A nanobody against a bacterial small CPxCG-related zinc finger protein

The starting design was a nanobody of 120 residues that met its target, a small CPxCG-related zinc finger protein from bacteria, with both CDR3 and its framework face. All structures and binding outcomes here were computed, not measured.

Target: MNGRELGGHVELLRLESRGVLDDLPCPACGADTVQVRYTNPFEGEYRVWFLCSRCDFRTRAQASGKPPHYTPERVDEELQEQDRR

Starting nanobody: QVQLQESGGGLVQAGGSLRLSCAASGSTSGIISMGWYRQAPGKEREFVAGINSGGSTDYADSVKGRFTISRDNDTVYLQMNSLKPEDTAVYYCAALLREGPGSKLNLLYWGQGTQVTVSS

A model of the two together, with the target as the first chain:
């Protein structure tokens, strides 16, 4: 389903904007196992990562500024190096 | 790596029509779905219409029968007919990409938005 796949990814962003950063629903496997991580590869450029701990699902979304619930503890250094490439 | 460029927004009277375009450029071969979302002041961004690479479409109930999404290569269109004041919003194009069959990375891109204002 075309809207269902895109909609699952967009729903993760909606939950993140509301401060839900752990136990989010995975669009791929259906488990509540998605965690939010952040990267800041370039000055003023933020990205939000959604990572499932149960399956291989991961997605990256471009943020339109500093995410409202950003914290240094949720920055992922390995993903940050990947984003800088 | 993918850029989405929206156009076609503007001011229109109720009952009128507009056609929005969203051109994807860059590394577009991995696009699996594209669609339109909209955001009115003080509200959350909501789904309007989507289309996948196979041509299947989906619509929000509030726009069915009035809006039509279509695709030509890497450009998606939203034909908006019978516009109502409640359709007033910034309309955003979204694209979901998956890099290659062996890739597990999903990438969600947004356009900059185009304002649609429907006057009564």
């Amino acid at each position: 389903m075309n809207g269902r796949e895109l909609g699952g990814h967009v729903e993760l962003l909606r939950l993140e904007s509301r401060g839900v950063l752990d136990d989010l629903p995975c669009p791929a496997c259906g488990a509540d196992t998605v965690q939010v991580r952040y990267t800041n590869p370039f000055e003023g450029e933020y990205r939000v990562w959604f990572l499932c701990s149960r399956c291989d699902f991961r997605t990256r979304a471009q943020a339109s500024g500093k995410p409202p619930h950003y914290t240094p503890e949720r920055v992922d250094e390995e993903l940050q190096e990947q984003d800088r490439r | 790596q993918v850029q989405l460029q929206e156009s076609g927004g503007g001011l229109v009277q109720a009952g009128g029509s507009l056609r929005l375009s969203c051109a994807a450029s860059g590394s577009t071969s991995g696009i699996i779905s594209m669609g339109w979302y909209r955001q009115a002041p003080g509200k959350e961004r909501e789904f309007v219409a989507g289309i996948n690479s196979g041509g299947s479409t989906d619509y929000a109930d509030s726009v069915k029968g009035r809006f039509t999404i279509s695709r030509d290569n890497d450009t998606v269109y939203l034909q908006m007919n019978s516009l109502k004041p409640e359709d007033t919003a910034v309309y955003y194009c979204a694209a979901l990409l998956r890099e290659g069959p062996g890739s597990k990375l999903n990438l969600l891109y947004w356009g900059q938005g185009t304002q649609v204002t429907v006057s009564s």

Numbering runs sequentially along each chain, with no antibody scheme. Binder Y37, A94, L96, L108 and W110 covered a target helix bearing L6, H9, V10 and L13. In CDR3, N106 and L108 made backbone hydrogen bonds to the target strand at R58 and R60. Around the edges, binder E44 formed salt bridges with target R14 and R18, binder R98 paired with target E5, and CDR1 and CDR2 reached target N2. All mutations below were in the binder, each set made on the current lead and compared with it.

1. For the S56N+L96N variant, predicted affinity declined sharply. Binder S56 had hydrogen bonded to target N2 through its backbone, and L96 had rested against target E5, L6 and H9. The variant could not be placed reliably. A polar amide may have been a poor substitute for leucine against the helix, though either mutation could have been responsible.

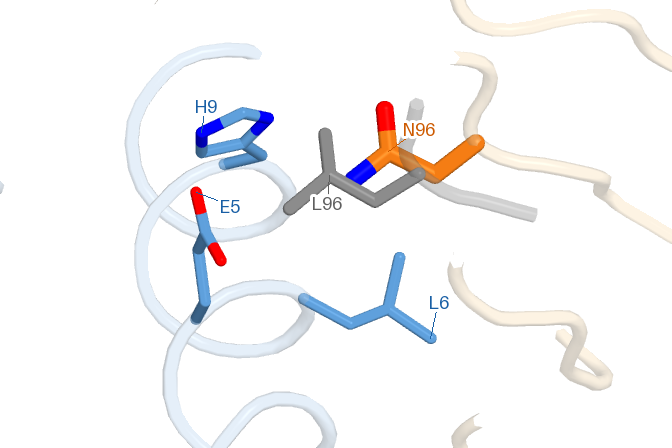
L96N beside target E5, L6 and H9, with the old side chain gray, the new one orange and target residues blue. Each close-up shows one of several predicted models, with close polar atoms joined by dashes; the text follows the consensus of the predictions, so the two can differ.

2. When we introduced N52D+L108F, we saw tighter predicted binding, and this became the current lead. In CDR2, D52 lay against target N2 as the asparagine had. F108 kept target H9, V10, L13 and the backbone bond to R60, giving up A61 but reaching L6, which binder A94 released. The larger ring plausibly covered the hydrophobic helix face better, although its effect was not separated from that of N52D.

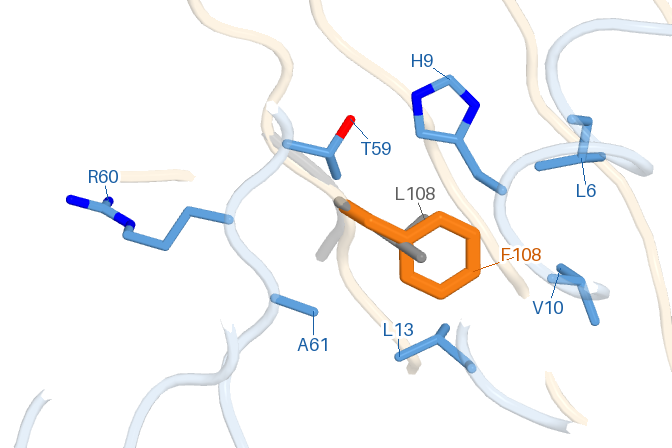
L108F among target L6, H9, V10, L13 and the strand from T59 to A61.

3. The effect of L105M+F108R on predicted binding was strongly negative. Binder L105 had leaned on target W49 and R58, and F108 on the helix, but no dependable complex emerged for the variant. Putting a charge into the hydrophobic patch around 108 seemed a likelier cause than the mild change to methionine.

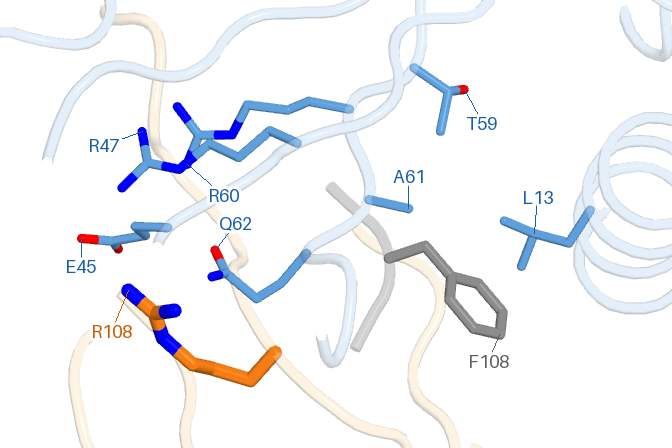
F108R laid onto the earlier design's pose, near target L13, R47, R60 and Q62.

4. G35V+N106L seemed to diminish predicted affinity greatly. Binder G35, in CDR1, had only grazed target L6, while N106 had bonded to the backbone of target R58 and R60 and touched T59. The variant's placement was too uncertain to interpret. Valine may have crowded a spot where glycine left room, and leucine could not make asparagine's side-chain hydrogen bond.

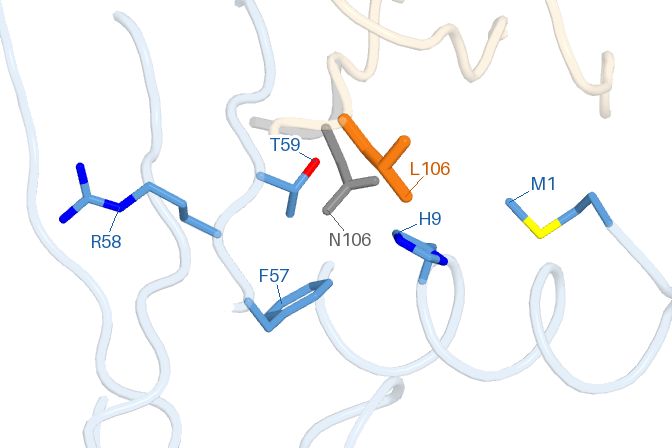
N106L near target H9, F57, R58 and T59.

5. For the N106K+L107F variant, predicted affinity declined. K106 kept the backbone pairing and gained a salt bridge to target E5 and a backbone bond to target T59, but lost the side-chain bond to target R58. F107 lay on target R60 as leucine had. The new salt bridge evidently did not offset the pair's costs.

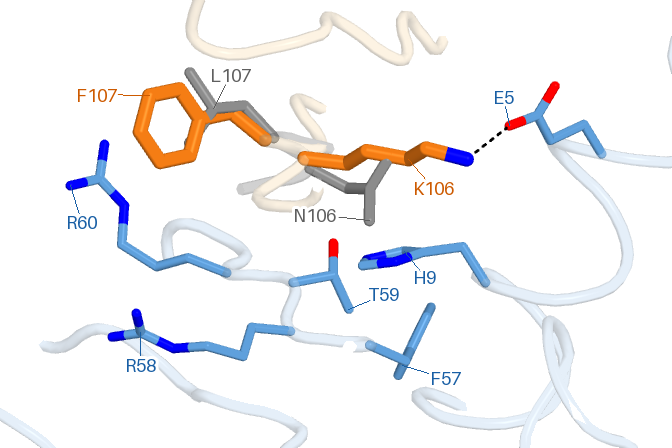
N106K and L107F with target E5, H9 and the stretch from F57 to R60.

6. With K104Y+L107Q, predicted binding was looser. Y104 touched target D56 as lysine had, Q107 traded a packing contact with target R60 for a hydrogen bond, and binder N106 added a backbone bond to target T59. The contacts did not explain the decline, though losing a positive charge near an aspartate could have contributed.

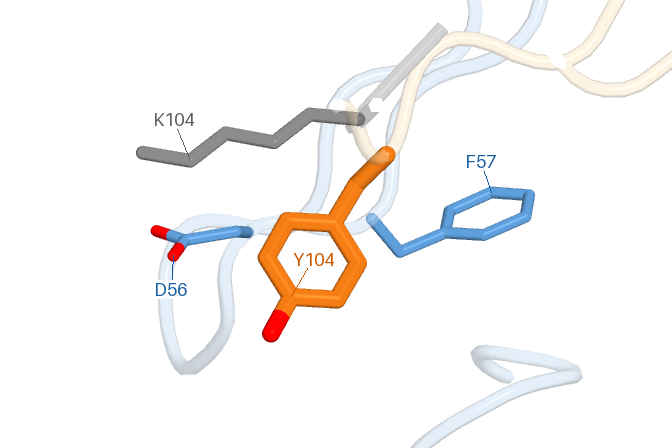
K104Y beside target D56 and F57.

7. The effect of D52T+R98L on predicted binding was about neutral, so the current lead stayed. T52 only brushed target N2 and G3, and L98, in CDR3, lost the salt bridge to target E5 without finding another steady partner. Both original contacts were probably peripheral.

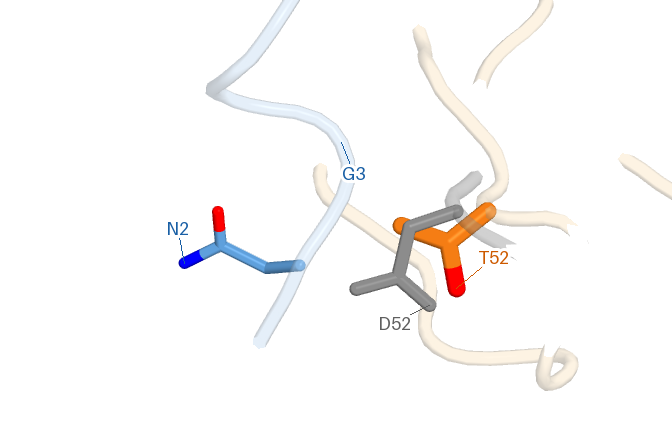
D52T near target N2 and G3.

8. K104D+N106E appeared to cut predicted affinity heavily. D104 put a negative charge next to target D56, where repulsion would be expected. E106 hydrogen bonded to target H9 and T59 but lost the backbone pairing with target R60. Binder F108 and W110 both left target V10, suggesting a disturbed core despite new framework contacts with target G7 and R18.

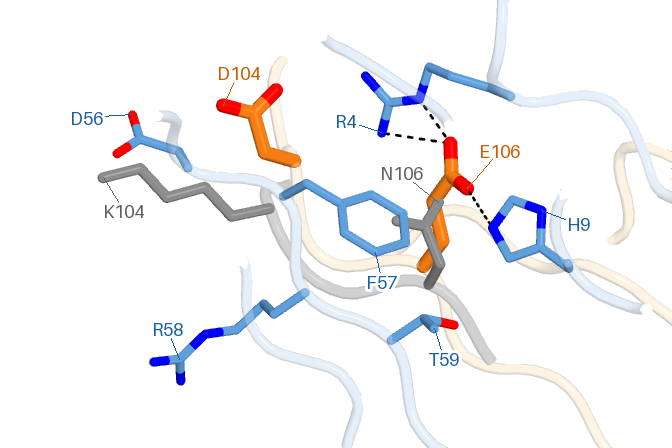
N106E and K104D with target H9, D56, R58 and T59.

9. For the S33T+L96F variant, predicted affinity fell steeply. In CDR1, T33 pressed on target L6, which serine had scarcely reached. F96 kept target L6 and H9 but lost E5. These modest changes did not account for so large a drop, though added bulk around target L6 may have been hard to accommodate.

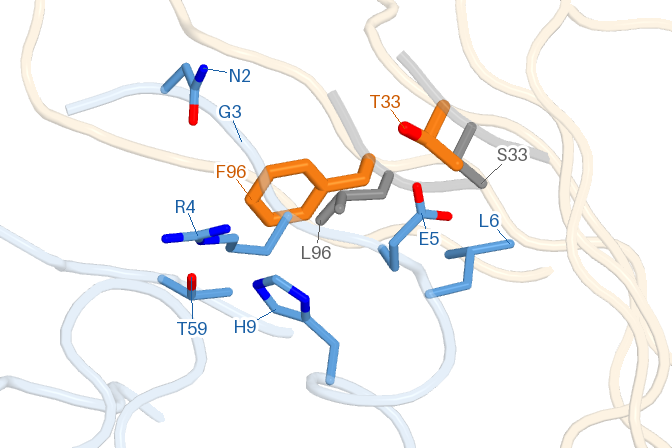
L96F and S33T near target N2, E5, L6 and H9.

10. Introducing F108Y+Y109H gave much looser predicted binding, with no trustworthy model of the complex. Binder Y109 had been only marginally in touch with target R60, whereas F108 sat against target L6, H9, V10 and L13. That cast suspicion on the added hydroxyl, which is costly to bury without a partner.

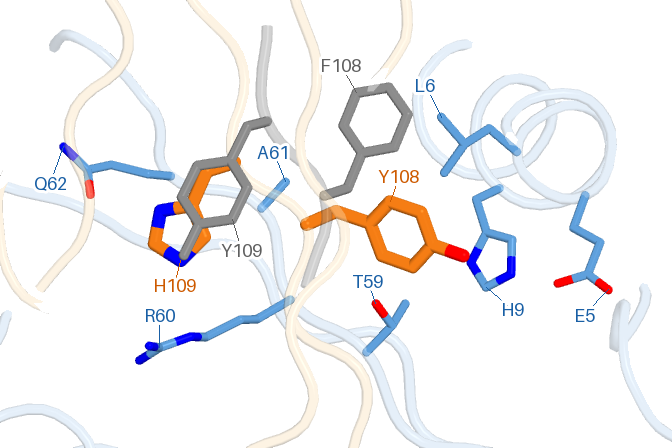
F108Y and Y109H with target L6, H9, R60 and Q62.

11. The effect of L96M+N106A on predicted binding was markedly negative. M96 kept leucine's partners, target E5, L6 and H9. A106 held the backbone pairing but lacked the side-chain bond to target R58. Binder F47 gained target L6 and G7, while binder Y37 lost L6 and binder F108 and W110 lost target V10. The helix seemed to have settled into a poorer fit.

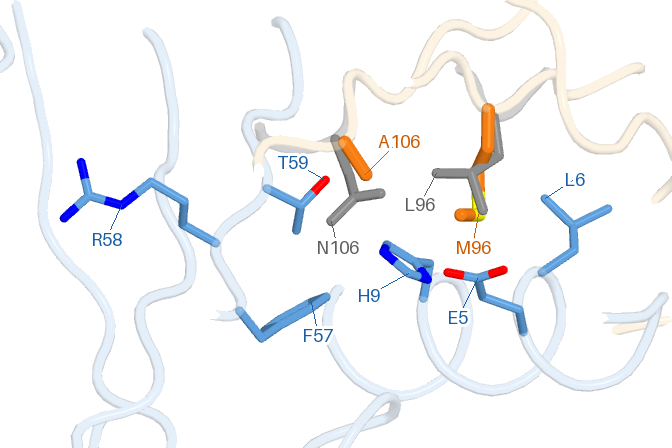
N106A and L96M with target E5, L6, H9, R58 and T59.

12. M34R+G35D seemed to diminish predicted affinity. R34 stayed as remote from target L6 as methionine had been, but D35 brought a carboxylate against that leucine. Binder Y37 lost target L6, and binder W110 lost target L13. Position 34 usually points into the nanobody core, so both charges may have been badly placed.

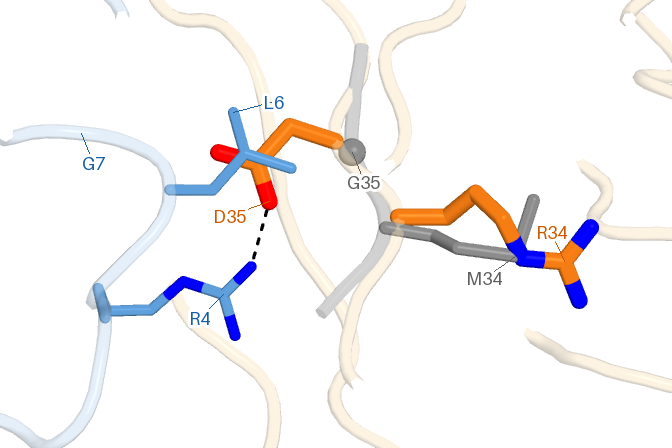
G35D and M34R near target R4, L6 and G7.

13. For the S56Q+K104P variant, predicted affinity improved, making it the current lead. Binder S56 no longer had a steady contact, and Q56 restored a backbone bond to target N2. P104 kept target D56 and added target R58. Proline may have stiffened CDR3 just before the strand pairing, and a positive charge there was evidently dispensable. Either mutation could have supplied the gain.

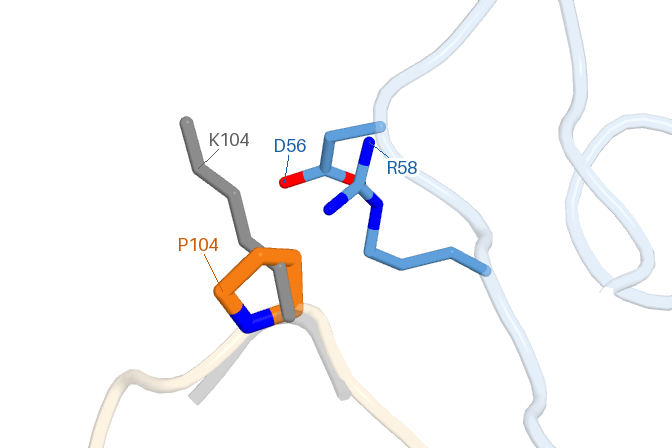
K104P against target D56 and R58.

14. When we introduced D58N+L96I, predicted binding tightened, and the variant took over as current lead. In CDR2, N58 let go of target M1 and N2. I96 kept target H9 and exchanged E5 for L6, a better chemical match for an aliphatic side chain. Binder F47 also reached target L6, and binder R45 moved from target R14 to L13 and S17. Binder N106 lost its side-chain bond to target R58, and binder W110 lost target V10. The gain may have come from this broader reseating on the helix.

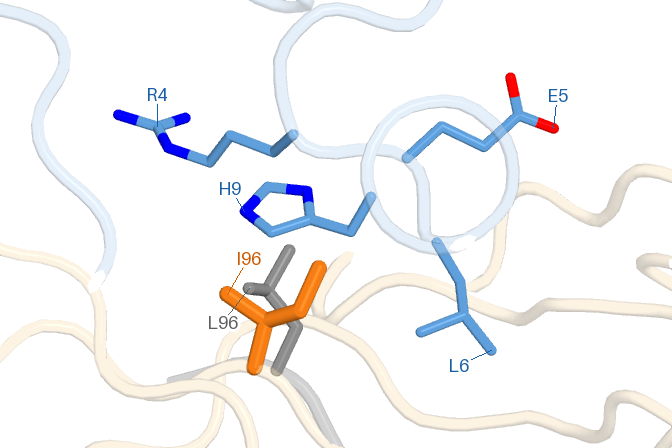
L96I with target R4, E5, L6 and H9.

15. The effect of E99D+N106L on predicted binding was roughly neutral, and the pair was not kept. Neither acid at binder position 99 held a steady contact. L106 preserved the backbone pairing with target R58 and R60 and lay against target H9, F57 and T59, while binder F108 lost T59. Leucine was thus tolerated here, which pointed toward G35V as the problem in round 4, although the background had changed.

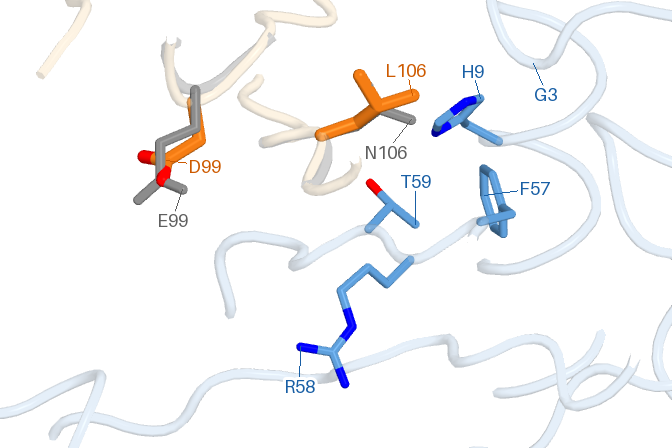
N106L and E99D with target G3, H9, F57, R58 and T59.

16. G35D+F108Y appeared to weaken predicted affinity severely. Binder G35 had sat just within reach of target L6, and F108 by now spanned the helix and target T59 and A61, with backbone bonds to R60 and Q62. The variant found no convincing position. Both mutations added polarity near the hydrophobic helix face, and both had appeared in earlier losses.

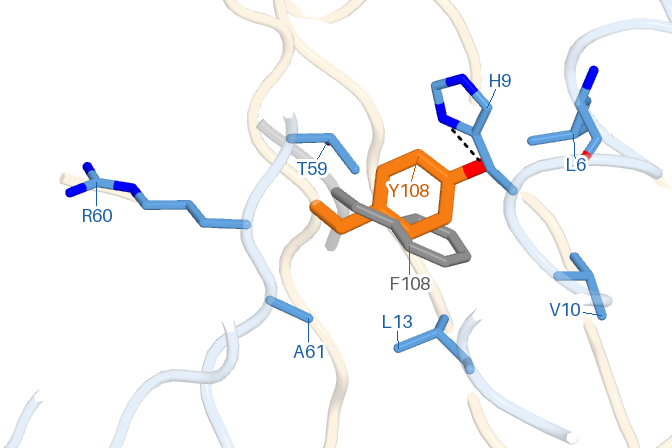
F108Y among target L6, H9, V10, L13, T59, R60 and A61.

17. For the I96L+L105Y variant, predicted affinity dropped a long way. L96 kept target H9 but lost L6, and Y105 kept target W49 and R58 but lost T59. Binder R45, P104 and F108 also let go of target S17, D56 and T59, respectively. The reversion alone might have undone the gain of round 14, and the bulkier tyrosine may have displaced the loop as well.

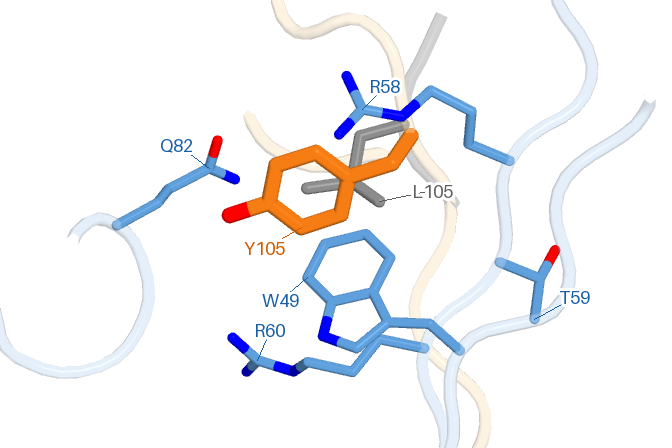
L105Y near target W49, R58, T59, R60 and Q82.

18. With S33L+F108Y, predicted binding was far looser. L33 reached target E5 and L6, where serine had hardly touched. Y108 retained only target Q62, losing the helix and its backbone bonds, and the neighboring CDR3 contacts shifted. This fitted the idea that the site rejects a hydroxyl, although F108Y was never tried alone.

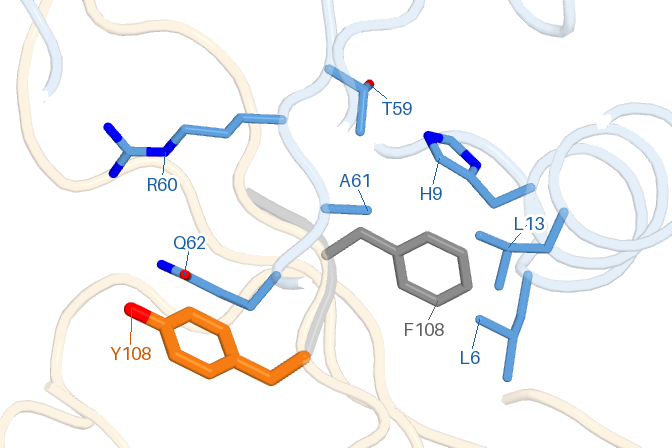
F108Y with target L6, H9, L13, R60 and Q62.

The best design was the lead from round 14, carrying N52D+S56Q+D58N+L96I+K104P+L108F. Its predicted binding was far better than that of the start, and its interface was modelled with confidence.

Final nanobody: QVQLQESGGGLVQAGGSLRLSCAASGSTSGIISMGWYRQAPGKEREFVAGIDSGGQTNYADSVKGRFTISRDNDTVYLQMNSLKPEDTAVYYCAAILREGPGSPLNLFYWGQGTQVTVSS

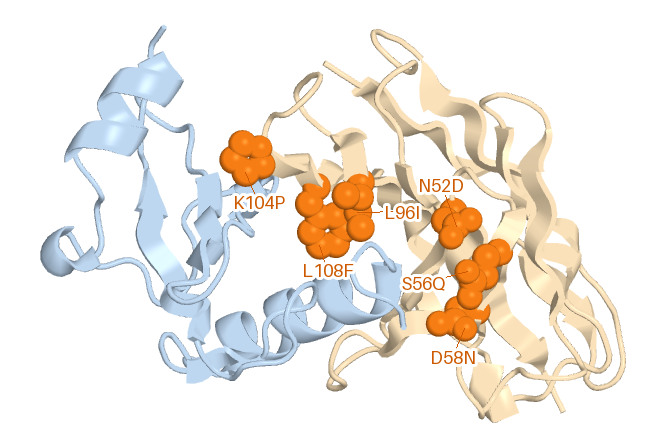
The final complex, with the target pale blue, the binder pale orange and side chains that differ from the start as orange spheres.

The predictions favored a binder that covered the target's L6, H9, V10 and L13 with nonpolar side chains while pairing its backbone with target R58, R60 and Q62. Phenylalanine at binder 108 served both surfaces, supported by isoleucine at 96 and framework Y37, F47 and W110. Along the strand, the favored design had proline at 104, leucines at 105 and 107, and asparagine at 106, where leucine was also tolerated. Binder E44 and R45 supplied polar contacts to target R14, S17 and R18, whereas contacts with target N2 and E5 appeared dispensable.

Since mutations always came in pairs, the warnings are inferences. The predictions disfavored tyrosine or arginine at binder 108, replacing glycine at 35, enlarging serine at 33, and asparagine, methionine or phenylalanine at 96. They also went against tyrosine at 105, a charge or alanine at 106, and an acid at 104 facing target D56.